# Designing a minibinder against an IS200/IS605 family transposase

The target is a bacterial IS200/IS605 family transposase.

Target sequence: MNYHLVLVTKYRHKCINNNLSSSLYQIILNICSLWKVTLNQFNHDKDHIHLLLEFTPNIGPDKFINNLKTVSFRLLRKKYSTYLYKYYWKPYFWSRSYCLISTGGASIDIIKKYIQNQNK

Starting binder sequence: MKKEENLKITFFYVDEETDEIIVETFYSYEEVLKFLKKLMKKNKSKELEFFYEFFKYLEEEEKQ

Predicted complex (target, then binder):
């Protein structure tokens, strides 16, 4: 099962710089490994990320996504607390709203093109 | 035609004032865009604007 997950920062603060993105990528890789989810692609812009994920049928996407958001928030806040405090004086990072797209061939290609065009 | 048969979009939405969780499933970009426009009239949210722009881009690319 192939999914495209889009996570957006709360209030769309442009807080995802290259250092935070690199840490976020490693955190997400580790979470994916623990859940036996394949991370096929990771891309960021300053206020959102795109993940191309491959799940086995026995994995509930909603539970995985909740865990990924919670753990990534906790670890990012721990490592980048001073930096993130400039954007969020309360303990925020991700918007609680997100989208998950499951799709086949041609739609995946369109999504990959979108991701490539964003991260020049 | 068959390419669109595989498309499934799940949008997870939380109303920040009431903490109500709404999960909606759509099978076309047009459906999710209609839903987002309706939601944006109720809620002024930068995140909703992002998702609208994102799905609008995908809709336009699919028709190319």

Every structure and outcome here is a computed prediction, with no experimental measurement behind it.

## K8H, T10W and F51L

Q: What happens when the starting binder takes K8H and T10W in its first strand and F51L in its second helix?

A: The modelled interaction gets weaker, so the starting design remains the incumbent, the best so far. Both strand positions keep their backbone pairing with the target, although position 8 loses an additional hydrogen bond to target S102. The new tryptophan lies against target Y3, L100 and S102.

Binder F51 had nestled among target V6, V8, S97, Y98 and C99, whereas leucine only grazes V6 and C99. Binder F11 also loses target Y98 and C99. An underfilled pocket is a plausible cause, though the three substitutions cannot be separated.

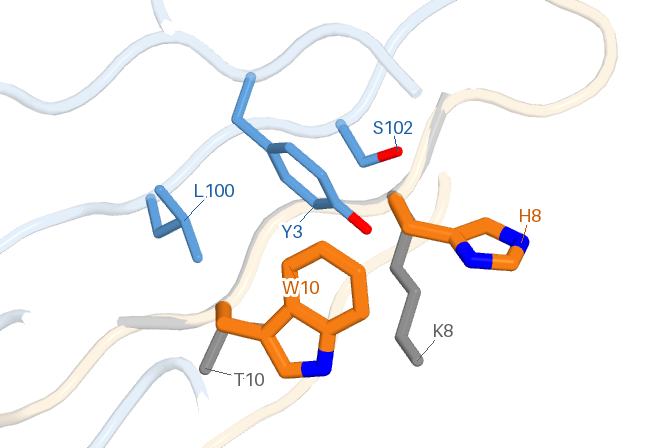
T10W and K8H near target Y3, L100 and S102, with old side chains gray, new ones orange and target residues blue. In every panel, a dashed line is a polar contact in that particular model; the description keeps to bonds found in a majority of the models.

## K46P and Y57M

Q: How does the binder fare with K46P and Y57M, both in the second helix?

A: This mutant has a stronger modelled interaction and becomes the incumbent. Proline rests against target Y11 and R12 as lysine did, and methionine takes over tyrosine's contact with target Y114. Binder K8 loses a hydrogen bond to target S102. These contacts do not explain the gain, though proline's rigidity might help shape this end of the helix.

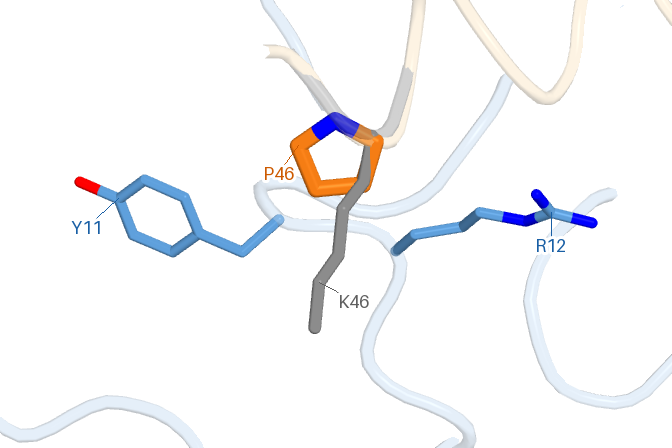
K46P beside target Y11 and R12.

## K8Q

Q: Does K8Q, which removes a positive charge from the first strand, make a difference?

A: The modelled interaction is about the same, and the incumbent stays. Position 8 pairs with target S102 through backbone atoms, which glutamine supplies as readily as lysine. A salt bridge from binder E53 to target R12 disappears at no evident cost.

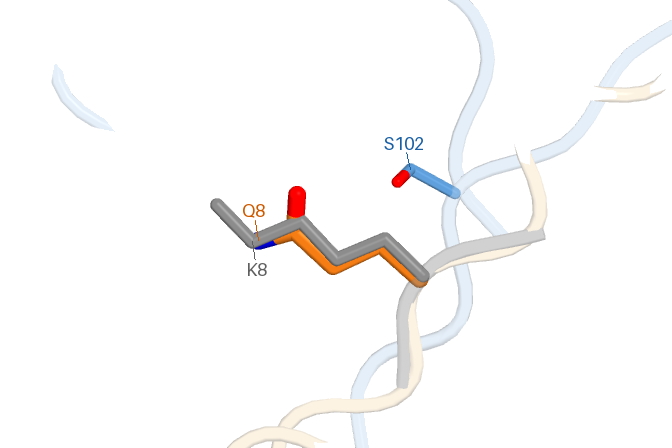
K8Q next to target S102.

## L7V, E16D and F51L

Q: What comes of combining the loop substitutions L7V and E16D with F51L?

A: Together they weaken the modelled interaction and are dropped. Position 7 only brushes the target with either side chain, and aspartate at 16 preserves the salt bridges to target K10 and R96. The bridge from binder E53 to target R12 is lost, but K8Q tolerated that.

Leucine at 51 again gives up phenylalanine's broad packing. With F51L common to two weaker mutants, suspicion grows that this pocket needs a large ring.

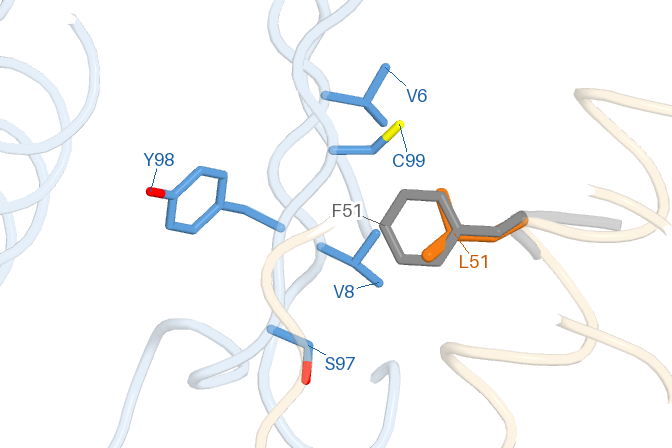
F51L among target V6, V8, S97, Y98 and C99.

## K8M

Q: What does K8M, a long nonpolar side chain in the first strand, do?

A: It leaves the modelled interaction essentially unchanged and is not kept. Backbone pairing with target S102 persists, and the additional hydrogen bond to that residue returns. Binder E53 and E62 lose target R12 and I110, respectively. The backbone seems to matter more than the side chain at position 8.

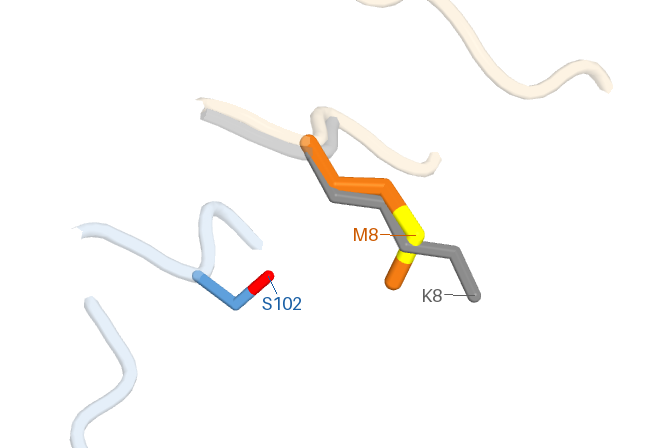
K8M alongside target S102.

## F50Y and F54L

Q: How does the second helix respond to F50Y and F54L?

A: The modelled interaction holds level, so both phenylalanines stay. Tyrosine at 50 retains the ring's contacts with target V6, V8, R12 and H48 and adds a hydrogen bond to target H50. Leucine at 54 still reaches target V6, H50 and Y114 but loses H4 and I101. Elsewhere, binder N6, K8 and P46 gain contacts while E53 loses its salt bridge. Gains and losses may cancel, or each may be minor.

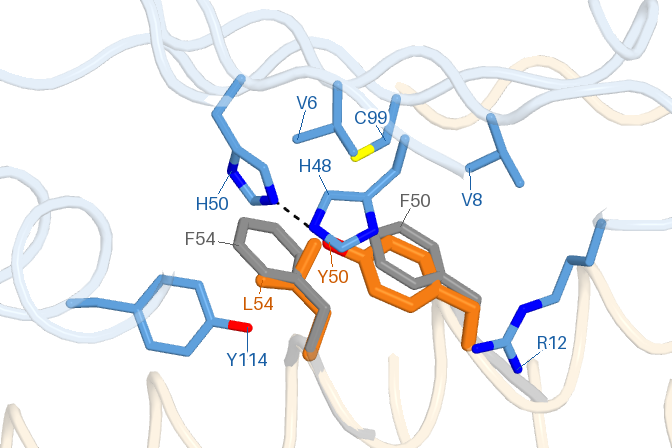
F50Y and F54L with target V6, V8, R12, H48, H50 and Y114.

## F51W, F55I and E61W

Q: What follows from F51W, F55I and E61W along the second helix?

A: There is little change in the modelled interaction, and the incumbent stands. Tryptophan at 51 keeps target V6, V8, Y98 and C99, much more than leucine managed, which fits a preference for aromatic bulk. Isoleucine at 55 only skims target C99, where phenylalanine packed against C99 and I101. Tryptophan at 61 reaches target N117, while binder L58 loses target I111.

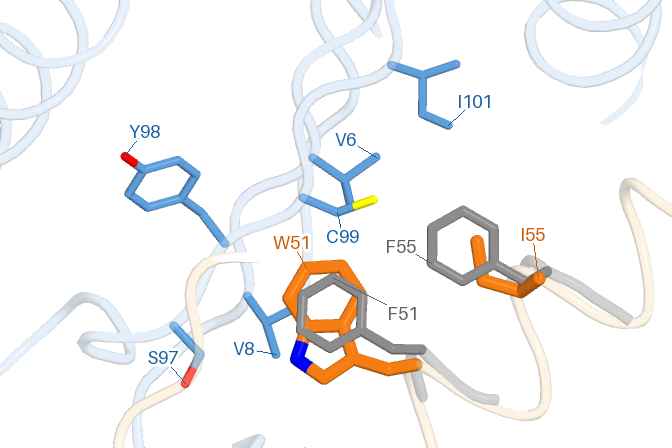
F51W and F55I near target V6, V8, Y98, C99 and I101.

## I21D

Q: What is the effect of I21D, which puts a negative charge in the second strand?

A: The modelled interaction gets stronger, and this mutant is the new incumbent. Isoleucine had no consistent contact with the target, but aspartate forms a salt bridge with target R96. Nearby, binder D19 gains a backbone hydrogen bond to the same arginine, and binder F54 picks up target C99.

Binder F11, V14 and E16 lose contacts with target C99, S97 and K10, respectively. The gain belongs to I21D alone, and the likely reason is that another carboxylate complements the arginine's positive charge.

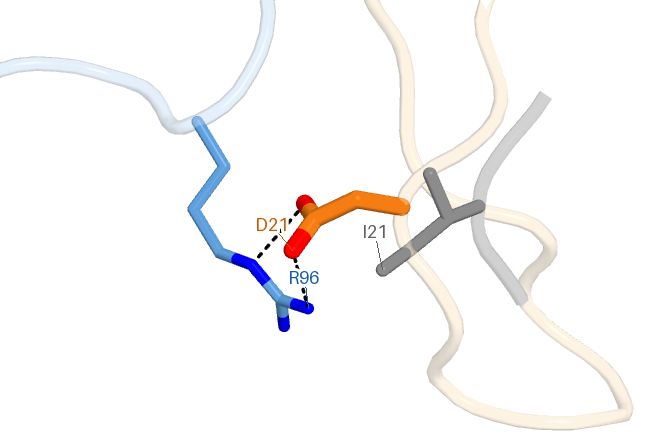
I21D beside target R96.

## T10E and M57Y

Q: What if T10E enters the first strand while M57Y restores the helix's original tyrosine?

A: The modelled interaction is neither stronger nor weaker, and neither substitution is kept. Position 10 still pairs its backbone with target L100, and position 57 still lies against target Y114. This hints that K46P mattered more than Y57M earlier, although T10E prevents a clean comparison.

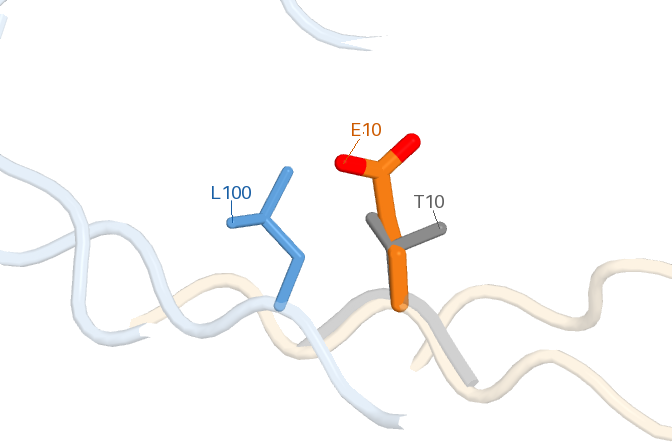
T10E next to target L100.

## F12Y

Q: Does adding a hydroxyl in the first strand with F12Y change anything?

A: The strength of the modelled interaction stays much the same, and binder F12 remains. Tyrosine preserves both the backbone pairing and the packing with target Y98, and adds a hydrogen bond to target D62. Such a bond can be worth little, perhaps because both partners give up water to form it.

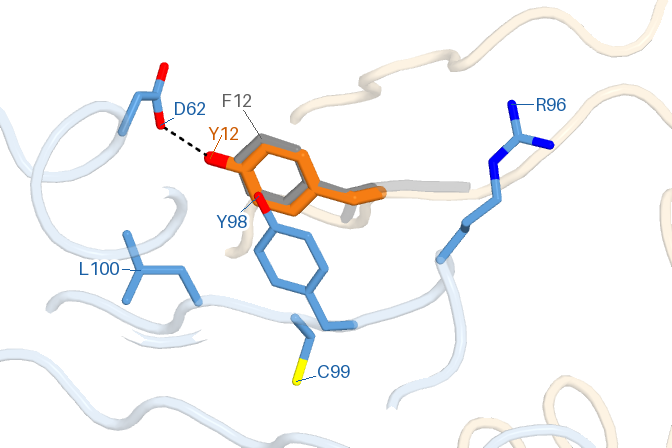
F12Y with target D62, R96, Y98, C99 and L100.

## K8R, T10Q and N43Q

Q: How do K8R and T10Q in the first strand fare alongside N43Q in a loop?

A: They strengthen the modelled interaction, and all three pass into the incumbent. Positions 8 and 10 keep their backbone pairing with target S102 and L100, though arginine lacks lysine's additional hydrogen bond to S102. Position 43 has no lasting target contact before or after. The contacts offer no explanation, and no single substitution can take the credit.

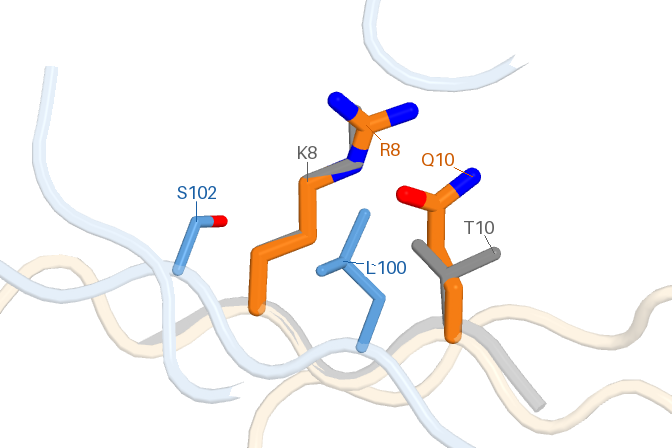
K8R and T10Q alongside target L100 and S102.

## Q10L and F50V

Q: Where do Q10L in the first strand and F50V in the second helix lead?

A: To a weaker modelled interaction, so the incumbent is retained. Leucine keeps the backbone pairing with target L100 and adds packing against it. Valine at 50 still meets target V8, R12 and H48 but no longer reaches V6. New contacts from binder E47 to target K10 and from binder E49 to target R12 do not rescue the mutant. Losing the ring is the likelier cause, though Q10L may contribute.

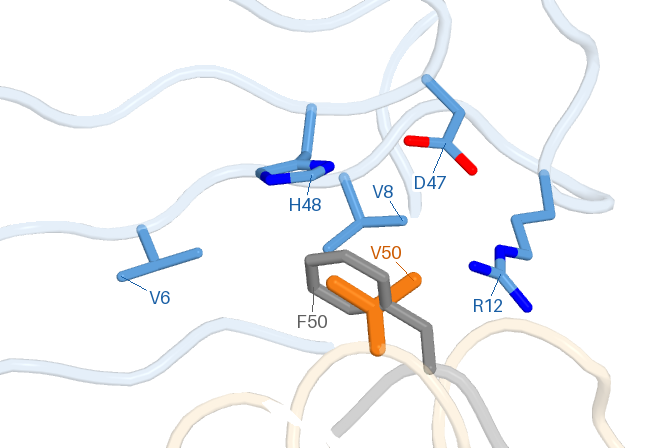
F50V near target V6, V8, R12, D47 and H48.

## E61I

Q: What happens when E61I makes the far end of the second helix more hydrophobic?

A: The modelled interaction hardly shifts, and glutamate stays. The old side chain only grazed target I110, K113 and N117, while isoleucine settles against target I110, K113 and Y114. Extra packing at this spot appears to bring little benefit.

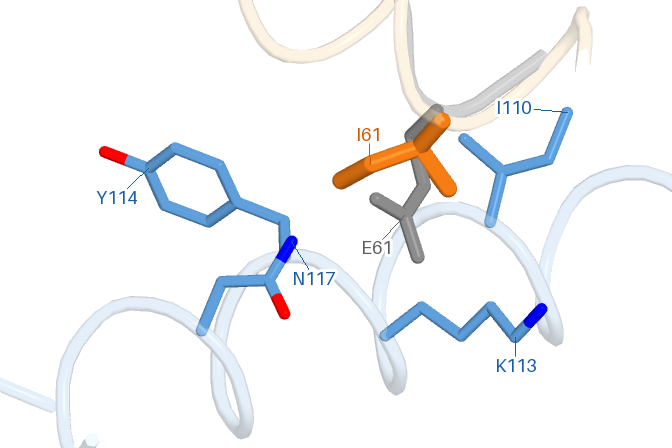
E61I beside target I110, K113, Y114 and N117.

## N6G

Q: What does N6G do in the loop before the first strand?

A: This mutant roughly matches the incumbent's modelled interaction and is set aside. Asparagine made only faint contact with target S102, T103 and G104, and glycine just brushes S102. There was probably little to lose by removing the side chain.

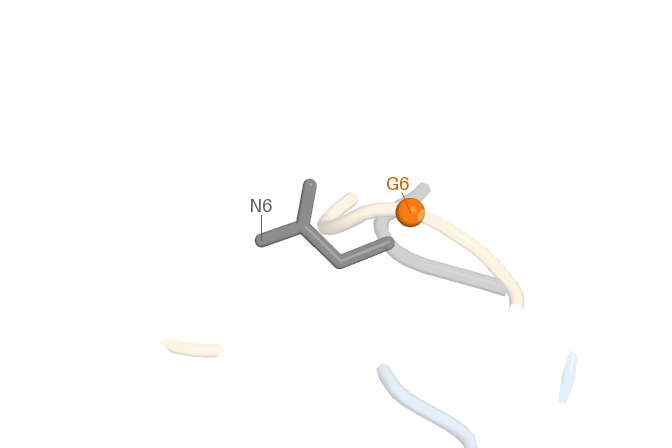
N6G, with no target residue close enough to be drawn.

## N6G and E61I

Q: How do N6G and E61I behave as a pair?

A: The modelled interaction is again level, leaving the incumbent in place. Glycine remains at the fringe near target S102, and isoleucine repeats its packing with target I110, K113 and Y114. Binder L58 also gains target I110. The two individually neutral substitutions show no sign of helping each other.

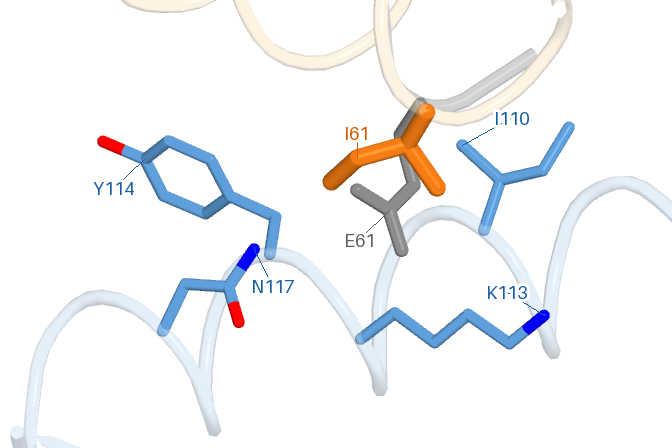
E61I in the double mutant, with target I110, K113, Y114 and N117.

## N6G, I9V and L33A

Q: What results from shrinking three side chains, with N6G in the loop, I9V in the first strand and L33A in the first helix?

A: No clear change appears in the modelled interaction, and none is carried forward. Valine covers target I101 as isoleucine did, so either branched hydrophobic residue seems adequate. Position 6 remains marginal, and position 33 has no regular target contact in either form. Binder F11 gains target Y98 while binder F54 loses target C99.

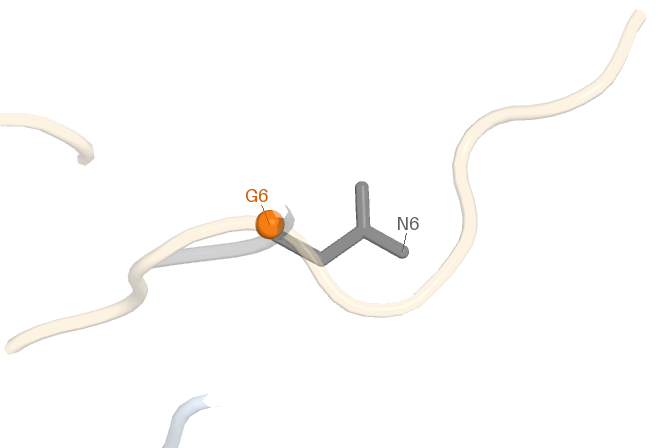
N6G in the triple mutant, with no target residue near enough to show.

## R8L and F50T

Q: How does the binder take R8L in the first strand with F50T in the second helix?

A: The modelled interaction gets much weaker, and the mutant is discarded. Leucine at 8 preserves the backbone pairing with target S102. Threonine at 50 keeps target V8 and H48 but trades packing against V6 and R12 for hydrogen bonds to target R12 and D47. Binder E49 and E53 also form salt bridges with target R12, and binder E47 leans on target Y11.

These added contacts apparently cannot replace an aromatic ring. That reading fits the level mutant with tyrosine at 50 and the weaker one with valine, although R8L could share the blame.

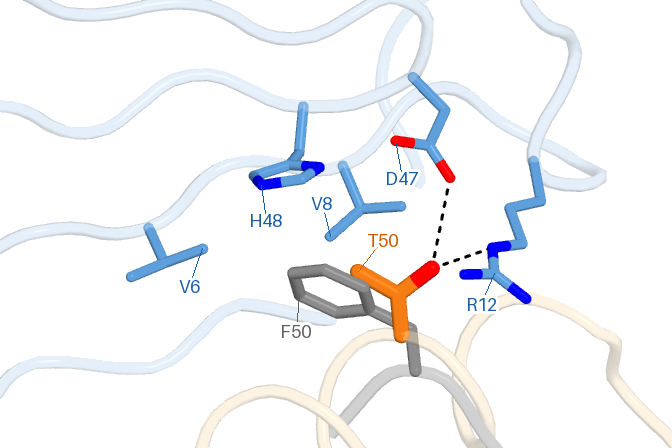
F50T among target V6, V8, R12, D47 and H48.

## N6G, I9V and E61I

Q: What does the combination of N6G, I9V and E61I yield?

A: Its modelled interaction is comparable to the incumbent's, so nothing is adopted. Loop position 6 still skims target S102 through G104, strand position 9 holds target I101, and isoleucine at 61 again meets target I110, K113 and Y114. A new hydrogen bond from binder E4 to target S107 brings no evident advantage.

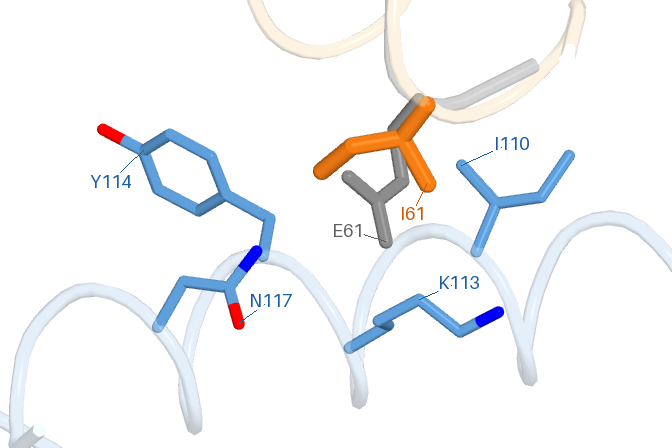
E61I in the triple mutant, near target I110, K113, Y114 and N117.

## E5P

Q: Does E5P, a proline in the binder's opening loop, alter the picture?

A: The modelled interaction remains about as strong, and the incumbent is unchanged. Glutamate lightly touched target G104, G105 and S107, while proline only grazes G104. This loop position seems to contribute little either way.

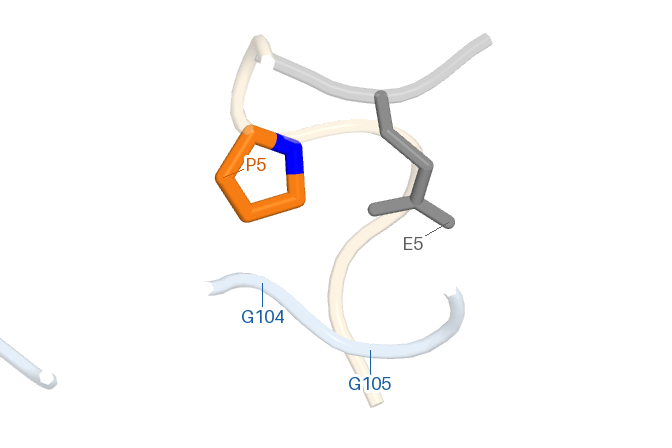
E5P near target G104 and G105, with the old binder laid onto the new pose.

## The final design and what the target favors

The best design overall is the incumbent formed by K8R, T10Q and N43Q on top of K46P, Y57M and I21D. Its modelled interaction is much stronger than that of the starting binder, and its interface is predicted with confidence.

Final binder sequence: MKKEENLRIQFFYVDEETDEDIVETFYSYEEVLKFLKKLMKKQKSPELEFFYEFFKMLEEEEKQ

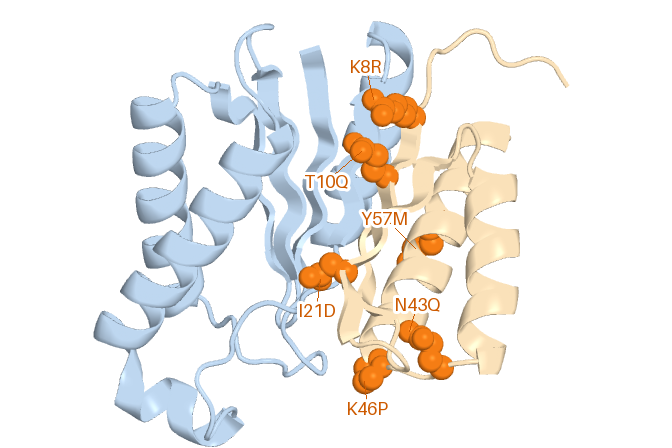
The final complex, with the target pale blue, the binder pale orange and side chains that differ from the start as orange spheres.

The predictions favor a binder strand that pairs with the target's, joining binder positions 8, 10 and 12 to target S102, L100 and Y98 through the backbone. That pairing survives every side chain tried there. The best design uses arginine at 8 and glutamine at 10, with a branched hydrophobic residue at 9 against target I101 and an aromatic ring at 12 against target Y98.

On the binder's second helix, they favor aromatic residues at 50 and 51, covering target V6 and V8. Binder F54 and F55 extend this surface over target C99 and I101, and both accept smaller hydrophobic residues in the combinations tried. Binder P46 and E47 sit by target Y11, while binder M57 and L58 meet target Y114. The predictions also favor negative charge around target R96, supplied by binder D19 and D21, with I21D the only gain traced to a single substitution.

The main thing to avoid appears to be a smaller, nonaromatic side chain at binder position 50 or 51. Every mutant carrying one has a weaker modelled interaction, though each also carries other substitutions. Changes at binder positions 5 and 6, extra packing at 61 and an added hydrogen bond at 12 bring no predicted gain.